Scientist: The target is an archaeal DUF4258 domain-containing protein, possibly one domain of it: MVYFTDIRPTDHYLEEHAKDVPWAEVVEIILTTKDPRKKGNKFEIEKKGYYVLFEIKEKTLYVINAKRA
The starting design is an antibody Fv: VH: QVQLVQSGAEVKKPGASVKVSCKAFGYTSEFAFVHWVRQAPGQGLEWVGWIIVLTGTPNYAQKFQGRVTMTRDTSISTAYMELSRLRSDDTAVYYCARIFRYNPDLDIWGQGTMVTVSS VL: DIQMTQSPSSVSASVGDRVTIACRASESIDDDLNWYQQRPGKAPQLLIYAASNLRSGVPSRFSGSGSGTDFTLTINSLQPEDFATYYCQQPDVDSVTFGGGTKLEIK

Co-folded model of the target and the binder:
Amino acid sequence: MVYFTDIRPTDHYLEEHAKDVPWAEVVEIILTTKDPRKKGNKFEIEKKGYYVLFEIKEKTLYVINAKRA
Amino acid sequence: QVQLVQSGAEVKKPGASVKVSCKAFGYTSEFAFVHWVRQAPGQGLEWVGWIIVLTGTPNYAQKFQGRVTMTRDTSISTAYMELSRLRSDDTAVYYCARIFRYNPDLDIWGQGTMVTVSS
Amino acid sequence: DIQMTQSPSSVSASVGDRVTIACRASESIDDDLNWYQQRPGKAPQLLIYAASNLRSGVPSRFSGSGSGTDFTLTINSLQPEDFATYYCQQPDVDSVTFGGGTKLEIK
Repeated sequence: MVYFTDIRPTDHYLEEHAKDVPWAEVVEIILTTKDPRKKGNKFEIEKKGYYVLFEIKEKTLYVINAKRA
Repeated sequence: QVQLVQSGAEVKKPGASVKVSCKAFGYTSEFAFVHWVRQAPGQGLEWVGWIIVLTGTPNYAQKFQGRVTMTRDTSISTAYMELSRLRSDDTAVYYCARIFRYNPDLDIWGQGTMVTVSS
Repeated sequence: DIQMTQSPSSVSASVGDRVTIACRASESIDDDLNWYQQRPGKAPQLLIYAASNLRSGVPSRFSGSGSGTDFTLTINSLQPEDFATYYCQQPDVDSVTFGGGTKLEIK
């Protein structure tokens, strides 16, 4: 089970990925996914044609990457 | 520190519609769902649906599909549930709840709104 | 939809008693099971999430157990404030369902 209280974009997501997968879509994907797959110290979601990569630090979820698959 | 305050009790005739409001006071997360759950007199809890606060995307229980509409107005921190074509078995207390599924300590419920449907 | 079957529907008990309430899911939900308490005239309050984790501020006399399809809520040494109705709930984002409830009454 993954615990966090806030969701924030990283600079990498904003600069490289936000135009392809807008923030609202990323947040909805995260909120509607029960079990993100663990990838080392990060997490990934593949859902509905999207890929999202994130990490959690100090109860904040940081979105690193988002792509259309 | 967060409080949900719902609109007052409603008495309606069969065939009418009702719109219940749920206003949040205090700090709230835009990443929360607003769930609506009803409870007929002497009966258990029944999930009606949810709406994502940030996006306004709703999801309705199949039983209510076509009769329920959930909306929100983020500028006044308020969610709404409208139920149409009311019938007597819609008589219930309707609760809103702000739930952040990844932090259950933020599970907060409104006081409930009694909706009575009678001829 | 996942059906949640709760038993018993009511139980009569005394202060100091130990009570166990059962909940069964129609298909495996792993540990994704919540317990709510509802006092008369009040909104439900979350007690336990993920089958066995107590919400902050919930007394340690409450405990939850189970995984898969069979779950229990146990209340050790009942207190006067514990006389309420208890609901299990599976919180699947696509379709949330509640058990039918267990009313705990004073003997």
How does it sit?

Colleague: All structures and outcomes here are computed predictions for the interface, not measurements. Numbering is sequential along each chain, with H: and L: marking the antibody's heavy and light chains and target residues unprefixed.

H:F31, H:F33 and H:F100 gather around L31 on a target helix. CDR-H2 follows that helix across A24, V27 and E28, where H:T57 makes a hydrogen bond. CDR-H3 also covers the N-terminal stretch, while L:V93 meets T32 and L:D32 forms a salt bridge with K34.

Scientist: Does H:L54→W/L:V93→Y make it stick better?

Colleague: No, predicted binding is far worse. The leucine lies against V27 and the valine against T32, but neither replacement can be placed with confidence. The rings may be too bulky, though no reliable contacts confirm it.

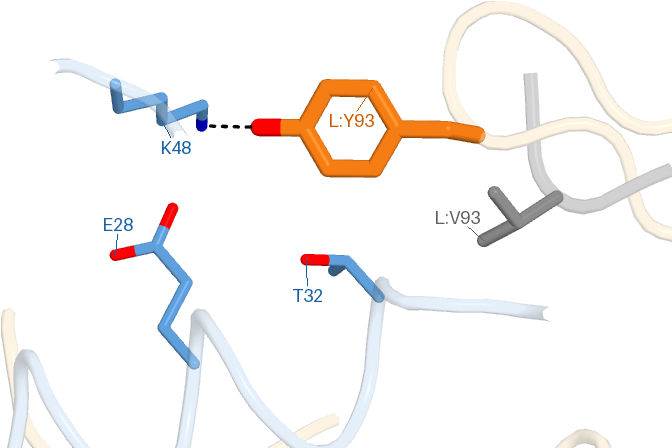
L:V93→Y with E28, T32 and K48, showing the old side chain in gray, the new in orange and target residues in blue. Throughout, dashed lines are the polar contacts of just the one model drawn; the description keeps to bonds found in a majority of the models.

Scientist: Is binding preserved, improved or reduced by H:F31→N/H:T57→P/H:F100→L?

Colleague: Reduced, in the prediction. H:N31 hydrogen-bonds to the I7 backbone, but both phenylalanine replacements let go of L31. Proline also lacks the hydroxyl that H:T57 offers E28. Any of these losses could matter.

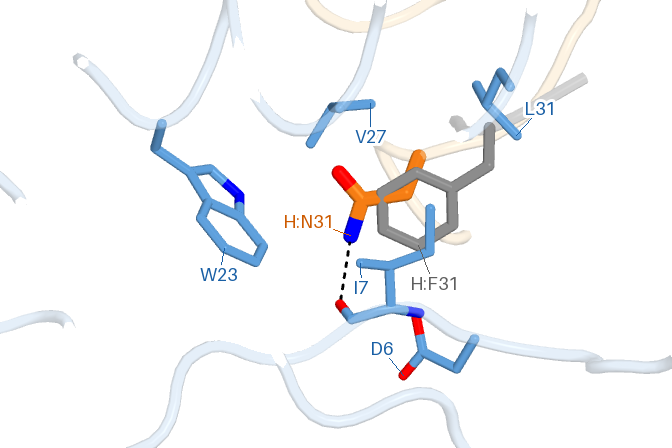
H:F31→N with D6, I7, W23, V27 and L31.

Scientist: Should I expect H:F31→I/H:L54→I/H:Y102→F to boost binding?

Colleague: Yes, a boost is predicted, and this becomes the working design. H:I31 keeps V27, and H:I54 reaches A24 as well as V27. Without the hydroxyl, H:F102 gives up backbone hydrogen bonds to I30 and T33 and rests against F4 and L31. Nonpolar groups may fit this hydrophobic face better, but no single mutation can take the credit.

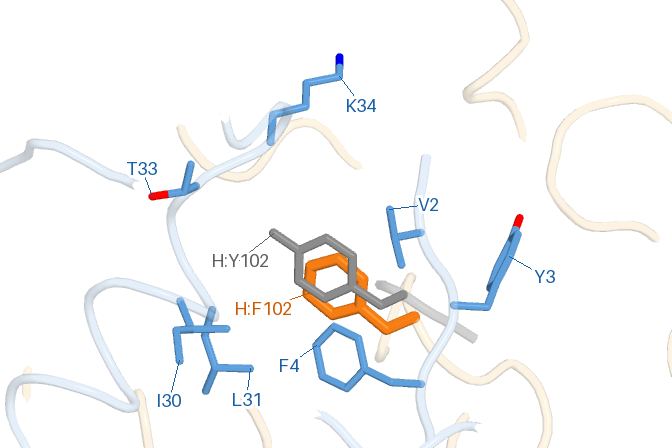
H:Y102→F with F4, I30, L31, T33 and their neighbors.

Scientist: Does H:T57→V/L:V93→T tighten binding?

Colleague: No, modelled binding weakens. Valine resembles threonine in shape but cannot hydrogen-bond to E28, and only grazes it. L:T93 still meets T32, while a nearby salt bridge from L:D92 to K34 disappears.

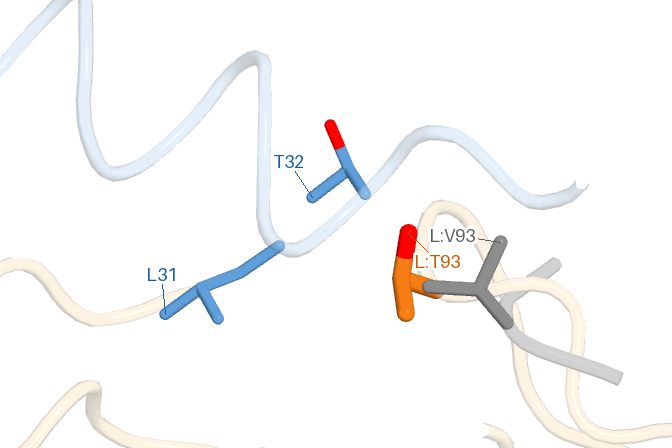
L:V93→T with L31 and T32.

Scientist: How does binding fare with H:I99→T/L:D31→Y?

Colleague: It is predicted to improve, so both mutations carry forward. Neither original residue has a lasting target contact, nor does H:T99. L:Y31 just brushes M1, and H:W50 gains contact with T32. These small changes do not fully explain the gain.

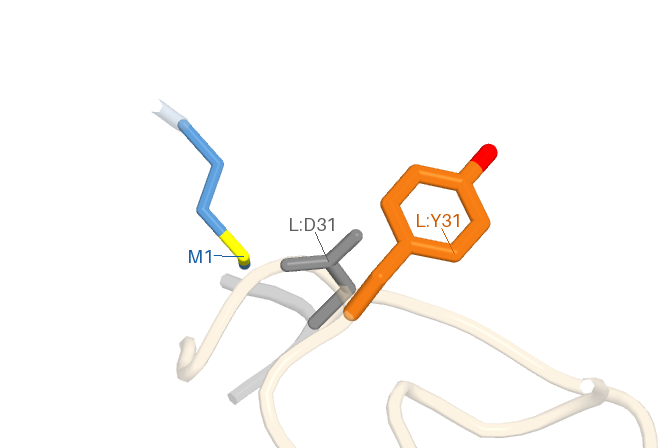
L:D31→Y with M1.

Scientist: Is a boost likely from H:F100→L/H:D107→N?

Colleague: Yes, stronger binding is expected, and both join the working design. H:F100 lies against F4, T5, I7 and L31, whereas leucine only skims the target. Position H:107 has no steady contact either way. H:N103 gains a hydrogen bond to the T5 backbone, so the loop may settle better. The same leucine appears in an earlier losing mutant, so its context may matter.

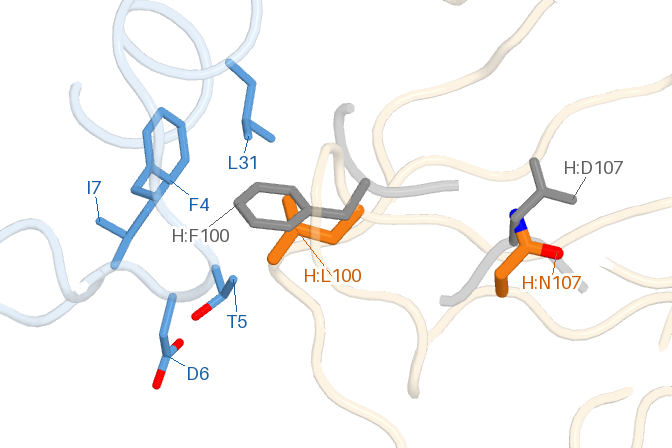
H:F100→L/H:D107→N with F4, T5, D6, I7 and L31.

Scientist: Does H:L100→P/L:D30→P help it stick?

Colleague: No, computed binding is worse. H:P100 loses leucine's light touch on T5, D6 and L31, and L:P30 loses aspartate's contact with M1. Proline restricts the backbone, which may not suit these loops.

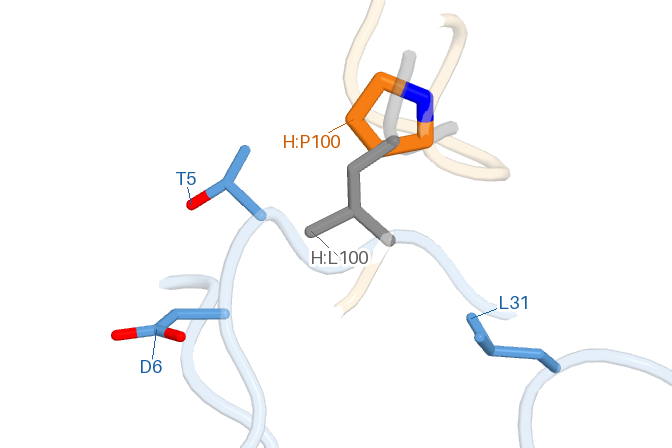
H:L100→P with T5, D6 and L31.

Scientist: Is binding preserved, improved or reduced following H:T55→R/L:D94→E?

Colleague: The prediction is reduced binding. Arginine trades threonine's hydrogen bond to E28 for salt bridges with E25 and E28. But L:E94, despite keeping its charge, loses the salt bridge to K34, and L:V93 also leaves that lysine. Those losses may outweigh the new pairing.

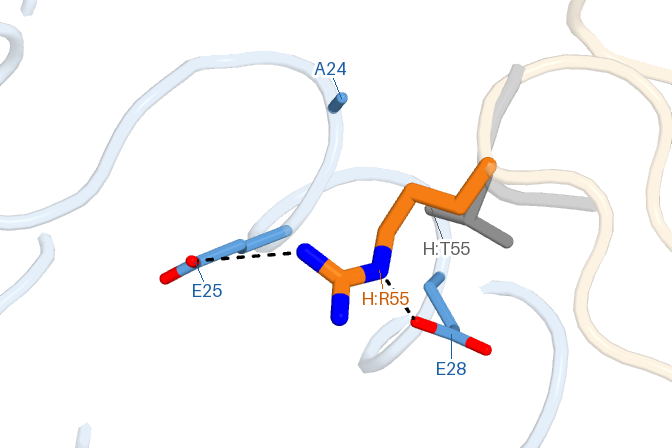
H:T55→R with A24, E25 and E28.

Scientist: Should I expect a gain from H:N103→T/L:D92→Y?

Colleague: No, expect a steep decline. H:T103 touches F4 and T5 without asparagine's backbone hydrogen bond. L:Y92 lies against K34 but cannot replace aspartate's charge, and the L:D94 salt bridge goes too. Simple contact seems a poor substitute for these polar links.

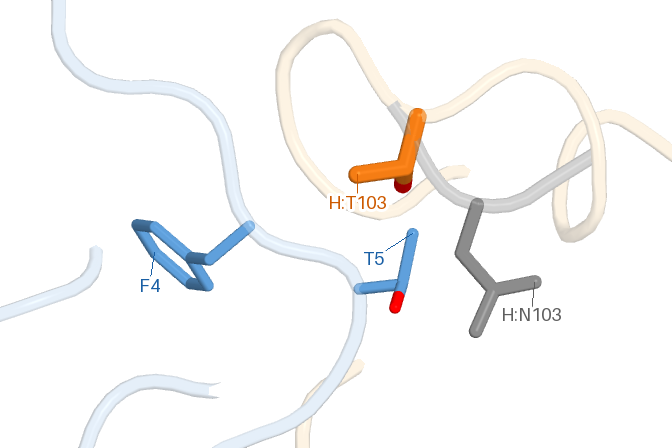
H:N103→T with F4 and T5.

Scientist: Does H:F102→H/H:N103→L improve the hold?

Colleague: No, predicted binding is much weaker. In the working design H:F102 sits against M1 and Y3, whereas histidine meets F4. H:L103 touches Y3, and its side chain cannot hydrogen-bond to T5. K34 gains a salt bridge with L:D32 but loses those with L:D92 and L:D94, suggesting the disturbance spreads to the light chain.

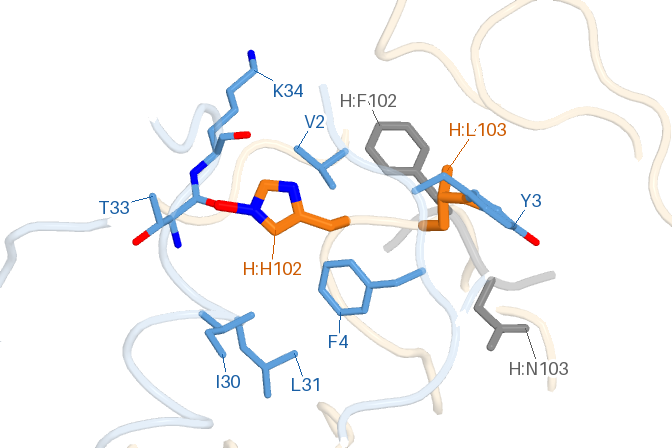
H:F102→H/H:N103→L with Y3, F4, K34 and their neighbors, the old binder laid onto the new pose.

Scientist: What happens to binding with H:L100→T/L:D32→L/L:V93→W?

Colleague: It falls sharply in the prediction. H:T100 loses leucine's faint contacts, L:L32 keeps M1, and L:W93 keeps T32 but not K34. The hydrogen bond from H:N103 to T5 also disappears, which may contribute.

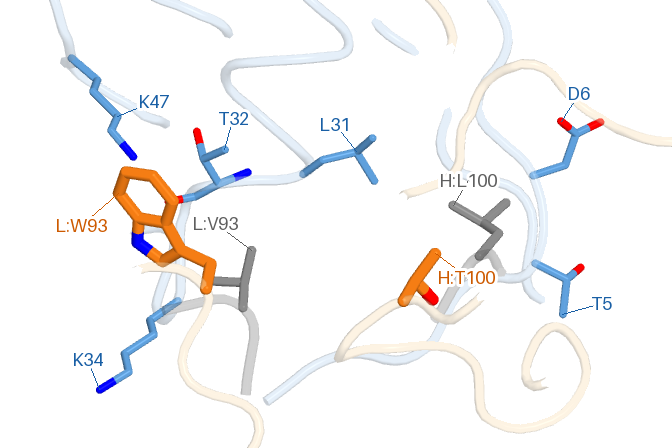
L:V93→W/H:L100→T with T5, D6, L31, T32, K34 and K47.

Scientist: Should H:T57→Y/L:D92→W boost binding?

Colleague: No, a large drop is expected. Tyrosine touches E28 without threonine's hydrogen bond, and tryptophan only grazes K34 where aspartate makes a salt bridge. H:T55 and H:N103 lose their hydrogen bonds too. Large rings appear ill suited to replacing these short polar partners.

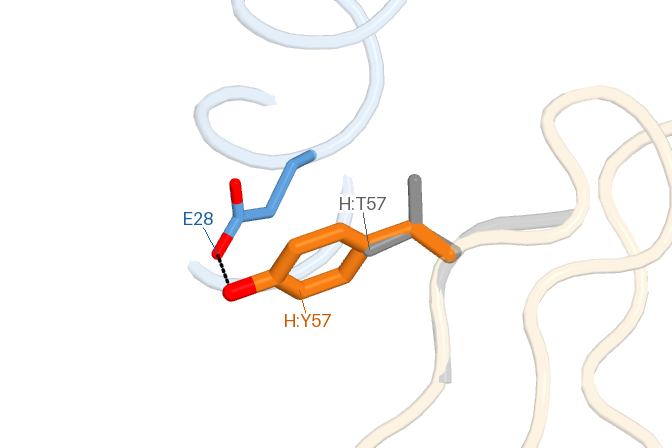
H:T57→Y with E28, the old binder laid onto the new pose.

Scientist: Does H:I31→F/H:T55→V make it stick better?

Colleague: No, modelled binding is far worse. The restored phenylalanine adds D6 and L31 to isoleucine's I7 and V27. However, H:V55 cannot hydrogen-bond to E28, and H:T57 loses that residue too. Broader contact apparently fails to make up for releasing the glutamate.

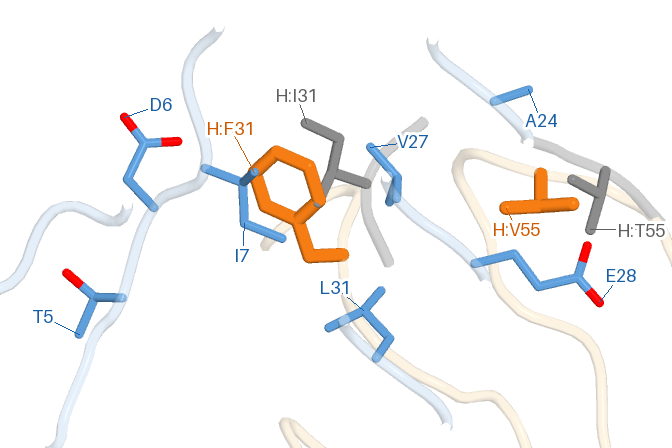
H:I31→F/H:T55→V with D6, I7, A24, V27, E28 and L31.

Scientist: Is binding preserved, improved or reduced by H:I31→Y/H:F102→H/L:V93→Y?

Colleague: Greatly reduced, as computed. The new side chains hydrogen-bond to the backbones of I7, T33 and L31 respectively, replacing nonpolar residues. But the pose shifts, H:I54 leaves A24 and V27, and H:T55 loses its bond to E28. The new bonds seem to cost CDR-H2 its fit.

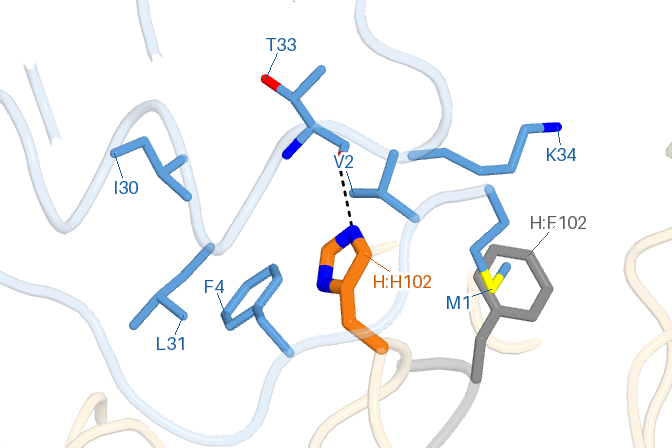
H:F102→H with M1, V2, F4, T33 and their neighbors, the old binder laid onto the new pose.

Scientist: Should I expect a boost from H:I54→L/H:T99→V?

Colleague: No, expect a large decline. Leucine meets A24 and V27 just as isoleucine does, and neither residue at H:99 holds the target. The contacts do not explain this result.

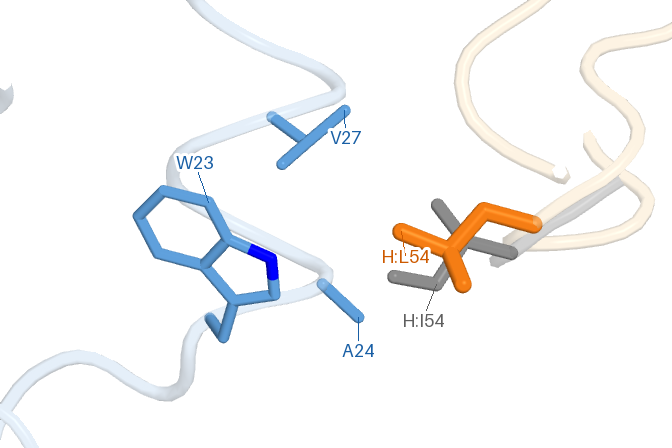
H:I54→L with W23, A24 and V27.

Scientist: Which design is best overall?

Colleague: The one carrying H:F31→I/H:L54→I/H:I99→T/H:F100→L/H:Y102→F/H:D107→N/L:D31→Y. It is predicted to bind far better than the start, with a confidently modelled interface.
Its sequence is: VH: QVQLVQSGAEVKKPGASVKVSCKAFGYTSEIAFVHWVRQAPGQGLEWVGWIIVITGTPNYAQKFQGRVTMTRDTSISTAYMELSRLRSDDTAVYYCARTLRFNPDLNIWGQGTMVTVSS VL: DIQMTQSPSSVSASVGDRVTIACRASESIDYDLNWYQQRPGKAPQLLIYAASNLRSGVPSRFSGSGSGTDFTLTINSLQPEDFATYYCQQPDVDSVTFGGGTKLEIK

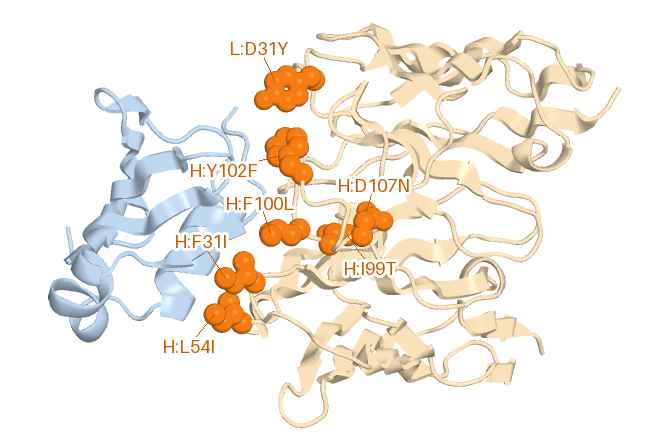
The final complex, with the target pale blue, the binder pale orange and side chains that differ from the start as orange spheres.

Scientist: What does this target want from a binder?

Colleague: The predictions favor short polar partners: H:T55 and H:T57 offering hydroxyls to E28, L:D92 and L:D94 pairing with K34, and H:N103 bonding to the T5 backbone. Around them, they favor compact nonpolar side chains, with H:I31 against I7 and V27, H:I54 against A24 and V27, and L:V93 against T32 and K34. Aromatic rings sit at H:F33 beside L31, H:W50 beside T32, and H:F102 beside M1 and Y3.

They disfavor mutants that give up those polar links, put large rings at H:57, L:92 or L:93, put histidine at H:102, or add proline at the loop positions tried. Extra contacts alone do not assure better predicted binding. Every mutant combines mutations, so each preference at a single position remains an inference.